The antibody covered a patch of gammaproteobacterial ferritin formed by neighbouring helices and their adjoining loops, where aromatic and aliphatic side chains lay among charged ones.

The ferritin sequence was: MLKTDMIDKLNEQMNLELYSSLLYQQMSAWCSYHSFEGAAAFLRRHAQEEMTHMQRLFDYLTDTGSLPRINAIASPFAEYASLDELFRQTYEHEQLINAKK

The starting antibody Fv was: VH: DVQLQESGPSLVKPSQTLSLTCSVTGDSIEKGIWSWIRKFPGNRLEYMGYVYSDDFAFYNPSLKSRISITRDTSKNQYYLDLNSVTTEDTATYYCANLYRDYWGQGTLVTVSA VL: DIVLTQSPATLSVTPGNSVSLSCRASQSVSNYLHWYQQKSHESPRLLIKYATELLSGIPSRFSGSGSGTDFTLSINSVETEDFGMYFCQQSRNEPFTFGGGTKLEIK

Co-folded model of the target and the binder:
């Protein structure tokens, strides 16, 4: 049995990993549309890694007797001015995620 | 006030590895994409590739088996390694961020026996 | 790879006259076409991004036009400081590519 504050923190982290996965998937789509296939493949792999992290947190909460809760998910950014800007936003998102962990 | 500066040898022998360093001040290489571009005799420019992270770089397919672009964020530097050079690799090499119009001064590398 | 063909290869002009430099892409690059100037012993300098957007600090005698496959850099009333190489560059597809250049020289 986990304490309530730990459950809330893990659930928040799980939702953050889920959003990150969706964001990277959207970025991958933008890259494919613009024929940046190397970047698209990289971002797709990164999206899958974030989904795996989300799933591990989901499973841990379930295995310890809690109900994971998926929150409302904002639409990821879909339009970028350039590949440089896309990867600058990738960096900023990773910094946000690391600060919250 | 961003500055990029190339450093490395000006002469390399055929079959060796060409290794160059780009030192960046005024912006962080942790963000965005950072490129190497070369200019051959006769004014032909070639985009060689970019680095984004320790886990991702893009390389021009014409160079893919020979090129590596890496970085050291603690030094705010990124690097070019070009293996198995020939005289056809003689060029002026630039580090650059094309999207922000950042360019180094360029360094001439001659590949000669 | 997208091939950018620049013409003419060399353009001789008397200062004060106007010129146009052509860049043709082997397939559409939409507006992802940029123009650079490179003078002797200098690094390239971006003049125009996205076909038509003049960068801050570039004289208004420079302008760009076109989209898709056909692009033009125009210089009204060429000045002696404008002589040098001009390159187009596309950023629509990897690998990014440059045109072969147009040398602008004094007549």
């Amino acid at each position: 049995m986990l304490k309530t504050d730990m459950i809330d923190k893990l659930n928040e982290q799980m939702n953050l990993e889920l959003y990150s996965s969706l964001l990277y998937q959207q970025m991958s789509a933008w890259c494919s549309y613009h024929s940046f296939e190397g970047a698209a493949a990289f971002l797709r792999r990164h999206a899958q890694e974030e989904m795996t992290h989300m799933q591990r947190l989901f499973d841990y909460l379930t295995d310890t007797g809690s109900l994971p809760r998926i929150n409302a998910i904002a639409s990821p950014f879909a339009e970028y001015a350039s590949l440089d800007e896309l990867f600058r936003q990738t960096y900023e998102h990773e910094q946000l995620i690391n600060a919250k962990k | 006030d961003v500055q990029l500066q190339e450093s490395g040898p000006s002469l390399v022998k055929p079959s060796q590895t060409l290794s160059l360093t780009c030192s960046v001040t005024g912006d962080s290489i942790e963000k965005g994409i950072w490129s190497w571009i070369r200019k051959f005799p006769g004014n032909r420019l070639e985009y060689m590739g970019y680095v984004y992270s320790d886990d991702f770089a893009f390389y021009n397919p014409s160079l893919k088996s020979r090129i590596s672009i890496t970085r050291d964020t603690s030094k705010n530097q990124y690097y070019l390694d070009l293996n198995s050079v020939t005289t056809e690799d003689t060029a002026t090499y630039y580090c650059a961020n094309l999207y922000r119009d950042y360019w180094g001064q360029g360094t001439l590398v001659t590949v000669s026996a | 790879d997208i091939v950018l063909t620049q013409s003419p290869a060399t353009l001789s002009v008397t200062p004060g006259n106007s010129v146009s430099l052509s860049c043709r892409a082997s397939q559409s690059v939409s507006n992802y076409l940029h123009w650079y100037q490179q003078k002797s012993h200098e690094s390239p300098r971006l003049l125009i991004k996205y076909a038509t957007e003049l960068l801050s600090g570039i004289p208004s005698r420079f302008s760009g036009s076109g989209s898709g496959t056909d692009f033009t850099l125009s210089i009204n009333s060429v000045e002696t400081e404008d002589f040098g190489m001009y390159f187009c560059q596309q950023s629509r597809n990897e690998p990014f590519t440059f045109g072969g250049g147009t040398k602008l020289e004094i007549k």

All structures and outcomes described here were computed from models of the interface, and none was measured. Numbering is sequential along each chain. Antibody residues are marked heavy or light, and unmarked residues belong to ferritin. The starting design served as the first baseline.

The first variant combined heavy Lys31Ile, Ser53Asn and Asp54Glu. The lysine had rested against ferritin Arg88 and Tyr91, the serine had grazed Phe42, and the aspartate had no stable contact. The mutations appeared beneficial to predicted binding, and this variant became the baseline. Isoleucine kept both partners, although the heavy Asp27 salt bridge to Arg88, the heavy Asn97 hydrogen bond to Asp84 and the packing of heavy Arg100 against Arg88 disappeared. Removing a positive charge beside Arg88 may have helped, but no mutation was tested alone.

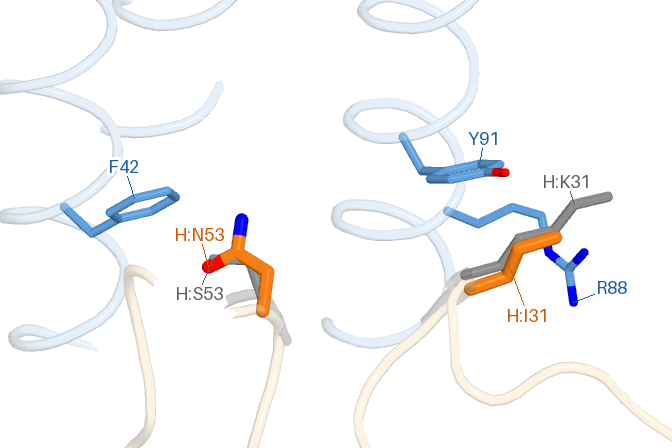
Heavy Lys31Ile and Ser53Asn are shown near Phe42, Arg88 and Tyr91, with old side chains gray, new ones orange and ferritin residues blue. In every panel, a dashed line is a polar contact in that particular model; only those that persist from model to model count as bonds in the text.

Heavy Asp55Glu was paired with light Val29Ile. The aspartate had brushed Phe42, and the valine had no lasting contact. Checked computationally, the pair looked like a wash, and the baseline stood. The glutamate approached the like charge of Glu49, while the isoleucine found no partner.

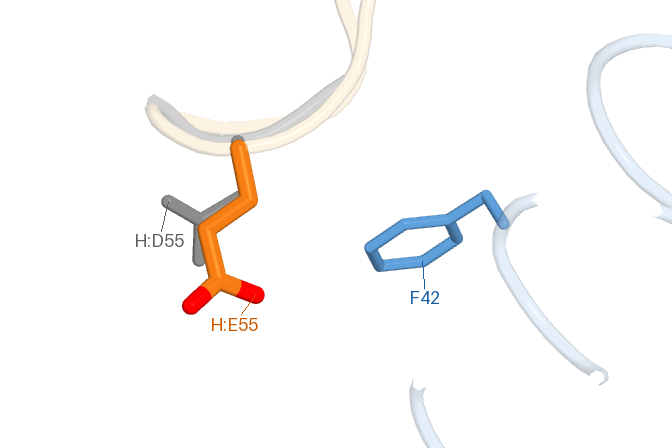
Heavy Asp55Glu is shown beside ferritin Phe42.

Heavy Ile33Tyr, Tyr52Trp and Phe56Met altered residues that all touched Phe87. The isoleucine had also met Leu83 and Asp84, with a backbone hydrogen bond to the latter; the tyrosine had met Phe42 and Thr90; and the phenylalanine had covered Gly38, Ala39 and Phe42. The substitutions sharply reduced predicted affinity and were discarded. No reliable pose emerged, perhaps because larger rings crowded a closely fitted cluster.

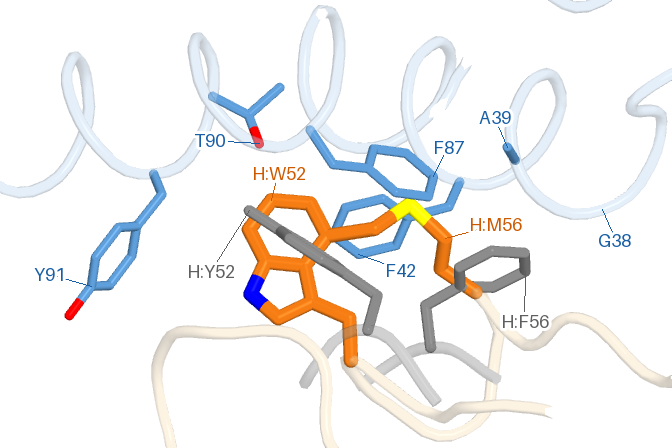
Heavy Tyr52Trp and Phe56Met are shown with ferritin Gly38, Ala39, Phe42, Phe87, Thr90 and Tyr91.

Heavy Gly32Phe and Phe56Asn replaced a glycine that skimmed Asp84 and Phe87, and the ring covering Gly38, Ala39, Phe42 and Phe87. This variant gave a large predicted affinity loss and was dropped. The complex could not be modelled with confidence. Either added bulk or lost hydrophobic cover could have been responsible.

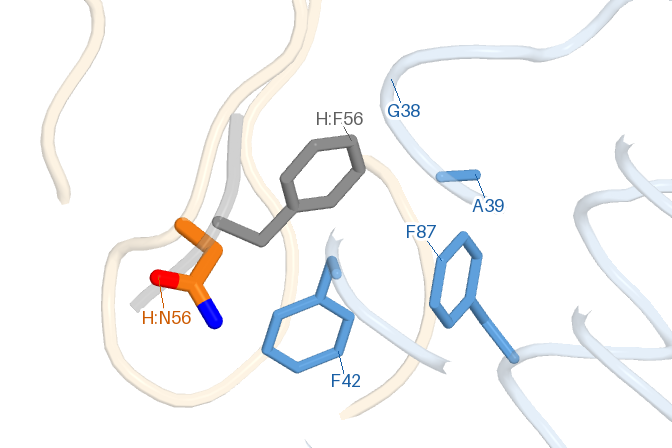
Heavy Phe56Asn is laid onto the baseline pose beside ferritin Gly38, Ala39, Phe42 and Phe87.

Heavy Tyr50Val and Tyr52Val exchanged one ring lying against Leu83 and another against Phe42, Phe87 and Thr90. The pair appeared severely detrimental to modelled binding and was not kept. Its placement was uncertain; short valines plausibly could not span the surface that the rings had covered together.

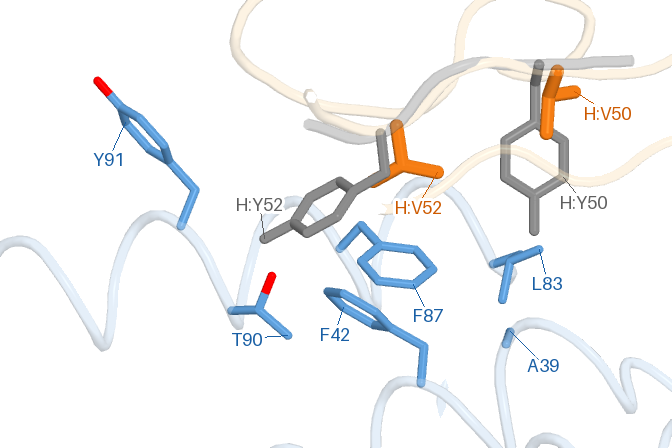
Heavy Tyr50Val and Tyr52Val are shown around ferritin Phe42, Leu83, Phe87 and Thr90.

Heavy Tyr50Leu and Asp55Ser came with light Tyr32Thr. The heavy residues had touched Leu83 and, faintly, Phe42, while the light tyrosine had packed against and hydrogen-bonded to His34. In the calculations this looked like a major downgrade, leaving the baseline unchanged. Without a dependable pose, the loss could not be assigned to any one mutation.

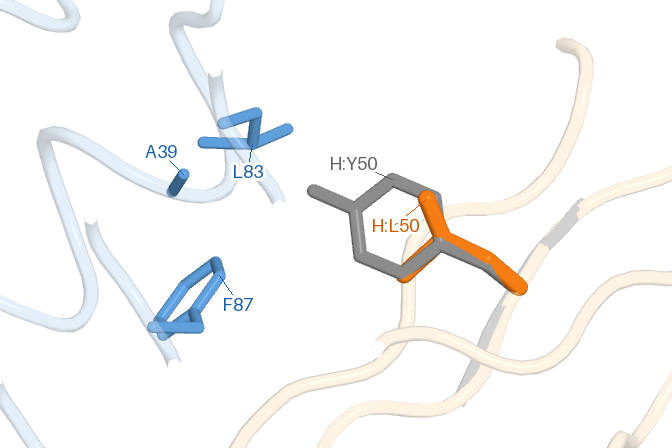
Heavy Tyr50Leu is laid onto the baseline pose near ferritin Ala39, Leu83 and Phe87.

Heavy Ile33Thr and light Ser91Arg changed the isoleucine contacting Leu83, Asp84 and Phe87, and a serine at the edge of Phe36. The substitutions reduced predicted affinity and were set aside. Threonine retained only Phe87, and arginine scarcely reached Phe36. Heavy Tyr52 also left Thr90, and light Tyr32 lost its hydrogen bond to His34. A smaller, polar residue may have covered Leu83 poorly, though the arginine could have contributed.

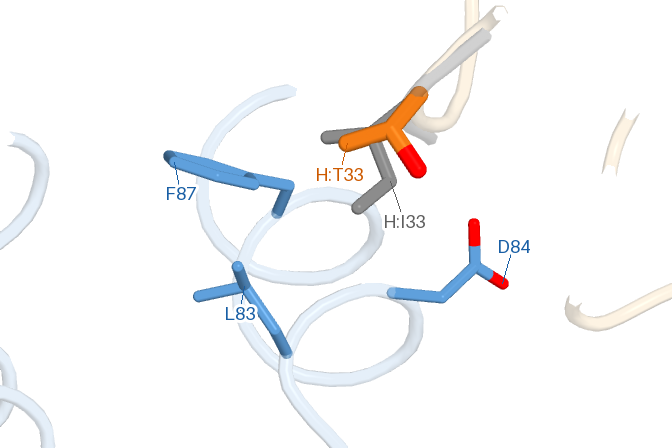
Heavy Ile33Thr is shown with ferritin Leu83, Asp84 and Phe87.

Heavy Asp55Glu returned, now with light Pro95Leu. The aspartate had grazed Phe42, and the proline had no steady partner. The variant gave a predicted affinity gain and became the baseline. Glutamate again approached Glu49, and leucine made no stable contact. However, light Glu94 gained hydrogen bonds to the backbone of Glu37 and Gly38, and light Arg92 gained one to Ser35. That arginine gave up its His34 packing and its bond to the Tyr33 backbone, and light Tyr50 lost its bond to the Ala81 backbone. Since heavy Asp55Glu had earlier been part of a neutral pair, removing the proline probably helped, perhaps by letting its loop settle differently.

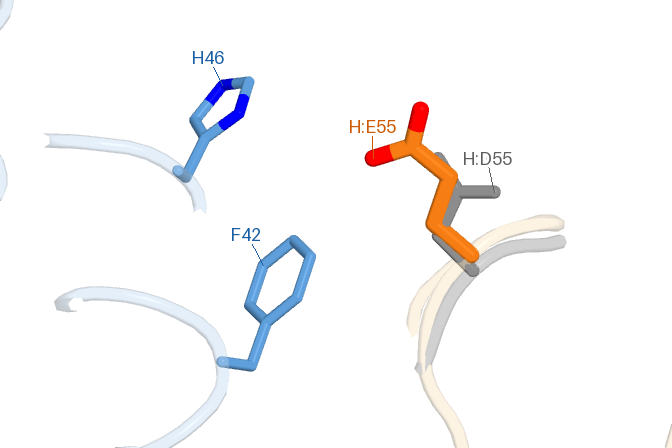
Heavy Asp55Glu is shown near ferritin Phe42 and His46.

Heavy Ile33Leu and Tyr99Phe altered the isoleucine on Leu83, Asp84 and Phe87 and a tyrosine on Ser82 and Asp84. They appeared inconsequential for predicted binding and were not retained. Leucine held Leu83 and Phe87 but lost Asp84, and heavy Tyr52 left Thr90. Phenylalanine kept both partners, suggesting that the hydroxyl was dispensable.

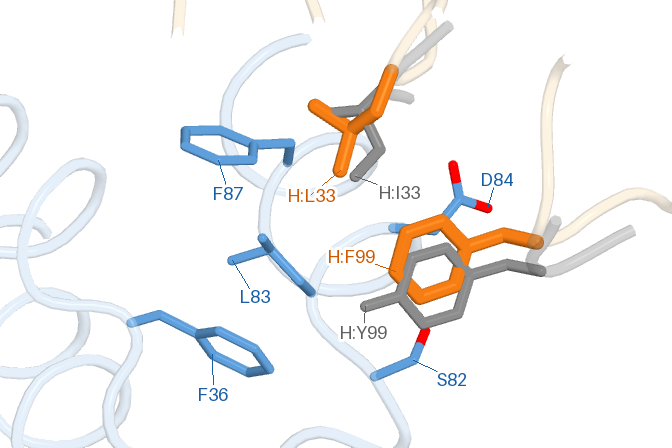
Heavy Ile33Leu and Tyr99Phe are shown with ferritin Phe36, Ser82, Leu83, Asp84 and Phe87.

Heavy Asn53Asp and Phe56Val were combined with light Tyr32Leu. The asparagine and tyrosine had only brushed Phe42 and His34, respectively, whereas the phenylalanine had covered Gly38, Ala39, Phe42 and Phe87. Checked computationally, the variant looked like a steep downgrade and was dropped. No trustworthy pose resulted, and the missing phenylalanine ring was a plausible but unproven cause.

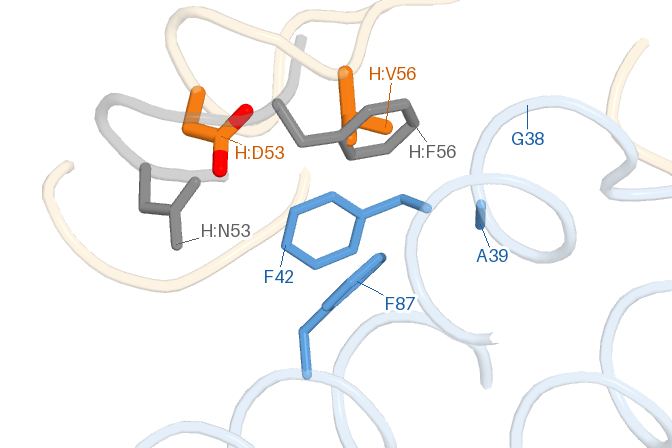
Heavy Phe56Val and Asn53Asp are shown with ferritin Gly38, Ala39, Phe42 and Phe87.

Heavy Tyr52Asn, Phe56Asp and Tyr99Asn replaced both rings on Phe42 and Phe87, along with the ring on Ser82 and Asp84. The substitutions greatly reduced expected affinity, and the baseline remained. The antibody had no well-defined placement, probably because small polar groups are costly to bury against hydrophobic surface.

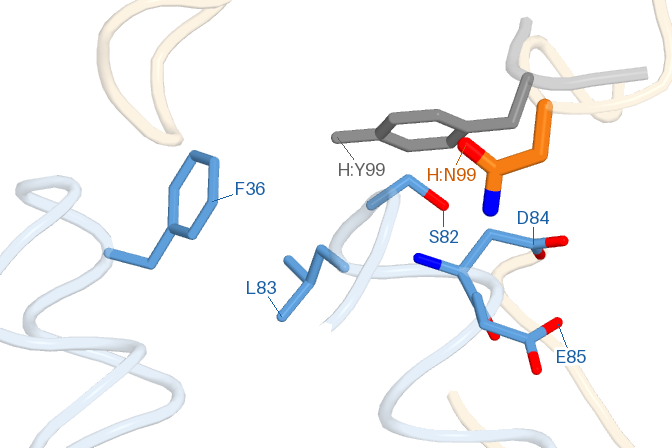
Heavy Tyr99Asn is laid onto the baseline pose near ferritin Phe36, Ser82, Leu83, Asp84 and Glu85.

Heavy Phe56Tyr and Tyr99Thr changed the ring over Gly38, Ala39, Phe42 and Phe87 and the ring beside Ser82 and Asp84. The result was approximate parity in predicted affinity, so the baseline stood. The new tyrosine left Phe87 but hydrogen-bonded to the Gly38 and Ala39 backbone, while threonine touched only Asp84. Heavy Glu55 reached Phe42, and light Tyr50 regained its Ala81 bond. Gains and losses may have cancelled.

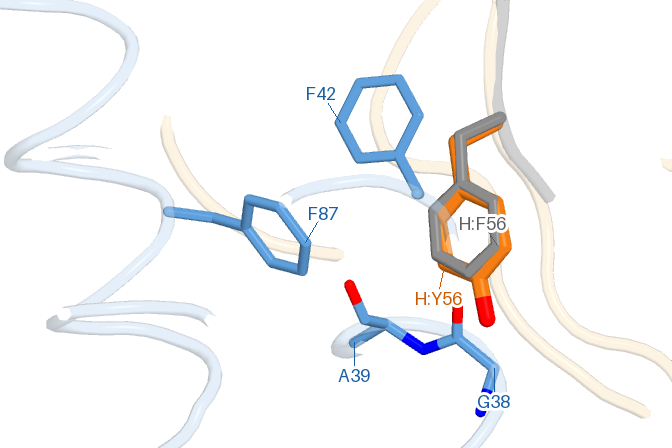
Heavy Phe56Tyr is shown with ferritin Gly38, Ala39, Phe42 and Phe87.

Heavy Tyr50Ser and Phe56Tyr changed the tyrosine on Leu83 and that same phenylalanine. The pair appeared beneficial to computed binding and entered the baseline. Serine made no stable contact, while the new tyrosine lay against Gly38, Ala39 and Phe42 and hydrogen-bonded to the Ala39 backbone. Heavy Tyr52 traded Phe42 for Leu83, heavy Glu55 met Phe42, and light Glu94 met Ala39. Heavy Ile33 lost Phe87 and its backbone bond to Asp84. Repacking may have compensated for the missing ring, allowing the new hydrogen bond to pay off.

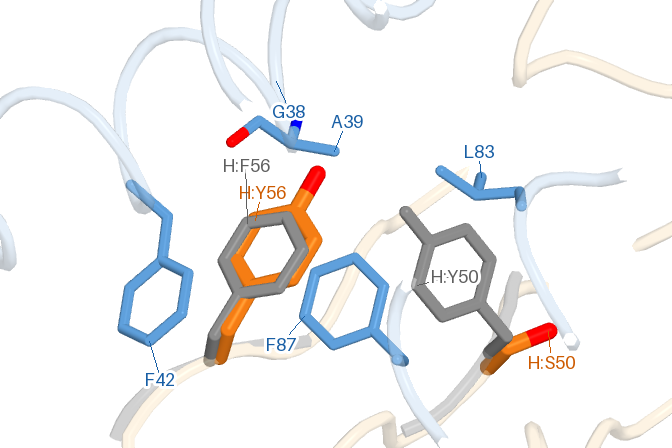
Heavy Phe56Tyr and Tyr50Ser are shown with ferritin Gly38, Ala39, Phe42, Leu83 and Phe87.

Light Arg92Gly and Glu94Trp followed. The arginine had hydrogen-bonded to Ser35 and the His34 backbone; the glutamate had lain against Phe36, Gly38 and Ala39, bonding to the backbone of the latter two. In the calculations this looked like a severe downgrade, and it was discarded. The pose was unresolved. Neither replacement could likely reproduce those hydrogen bonds, since glycine lacks a side chain and tryptophan a comparable acceptor.

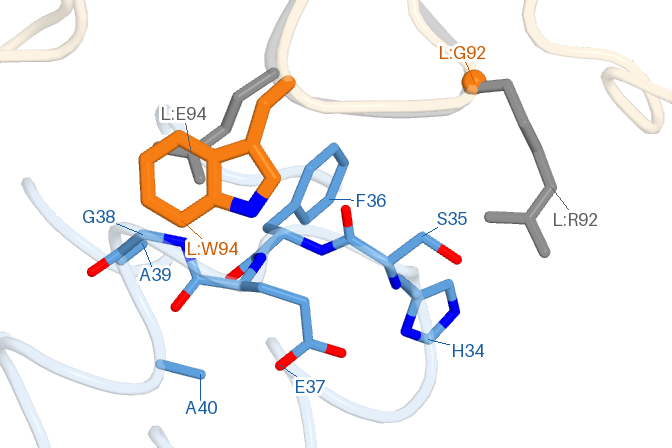
Light Glu94Trp and Arg92Gly are laid onto the baseline pose along ferritin His34 through Ala40.

Heavy Ile31Leu and Tyr99Val replaced the isoleucine on Arg88 and Tyr91 and the tyrosine on Ser82 and Asp84. The substitutions greatly reduced predicted affinity and were not kept. Leucine retained both partners and valine only Asp84, while heavy Ile33 and light Tyr32 regained hydrogen bonds to Asp84 and His34, respectively. The contacts did not explain so large a loss, particularly as the variant with heavy Tyr99Thr had been tolerated.

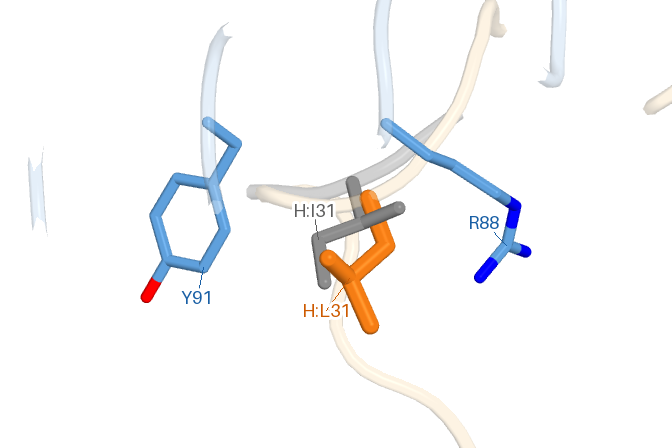
Heavy Ile31Leu is shown with ferritin Arg88 and Tyr91.

The best design carried heavy Lys31Ile, Tyr50Ser, Ser53Asn, Asp54Glu, Asp55Glu and Phe56Tyr, together with light Pro95Leu. It was predicted to be far better than the start, and its interface was modelled with confidence.

Its sequence was: VH: DVQLQESGPSLVKPSQTLSLTCSVTGDSIEIGIWSWIRKFPGNRLEYMGSVYNEEYAFYNPSLKSRISITRDTSKNQYYLDLNSVTTEDTATYYCANLYRDYWGQGTLVTVSA VL: DIVLTQSPATLSVTPGNSVSLSCRASQSVSNYLHWYQQKSHESPRLLIKYATELLSGIPSRFSGSGSGTDFTLSINSVETEDFGMYFCQQSRNELFTFGGGTKLEIK

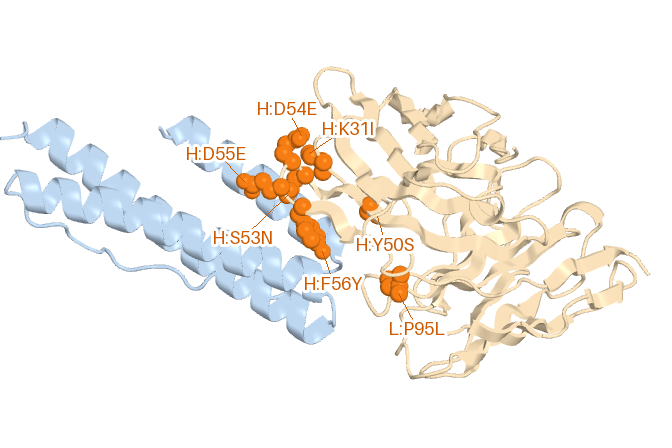
The whole final complex is shown with ferritin pale blue, the antibody pale orange and side chains that differ from the start as orange spheres.

The predictions favored hydrophobic cover for ferritin Phe42, Leu83 and Phe87, supplied by isoleucine or leucine at heavy 33, tyrosine at heavy 52 and an aromatic ring at heavy 56. The best arrangement paired tyrosine at heavy 56 with serine at heavy 50. Around this core, they favored isoleucine at heavy 31 against Arg88 and Tyr91, and retained the heavy Arg100 salt bridge to Asp84, with tyrosine or phenylalanine the safest choice at heavy 99. Light Arg92 and Glu94, with leucine at light 95, supplied hydrogen bonds along the stretch from His34 to Ala39. The predictions disfavored variants that removed the rings at heavy 52 or 56, enlarged heavy 33 and 52 together, made heavy 33 small and polar, stripped those light-chain hydrogen bonds, or combined heavy Leu31 with heavy Val99. Because every variant carried several mutations, these preferences applied most securely to the combinations tested.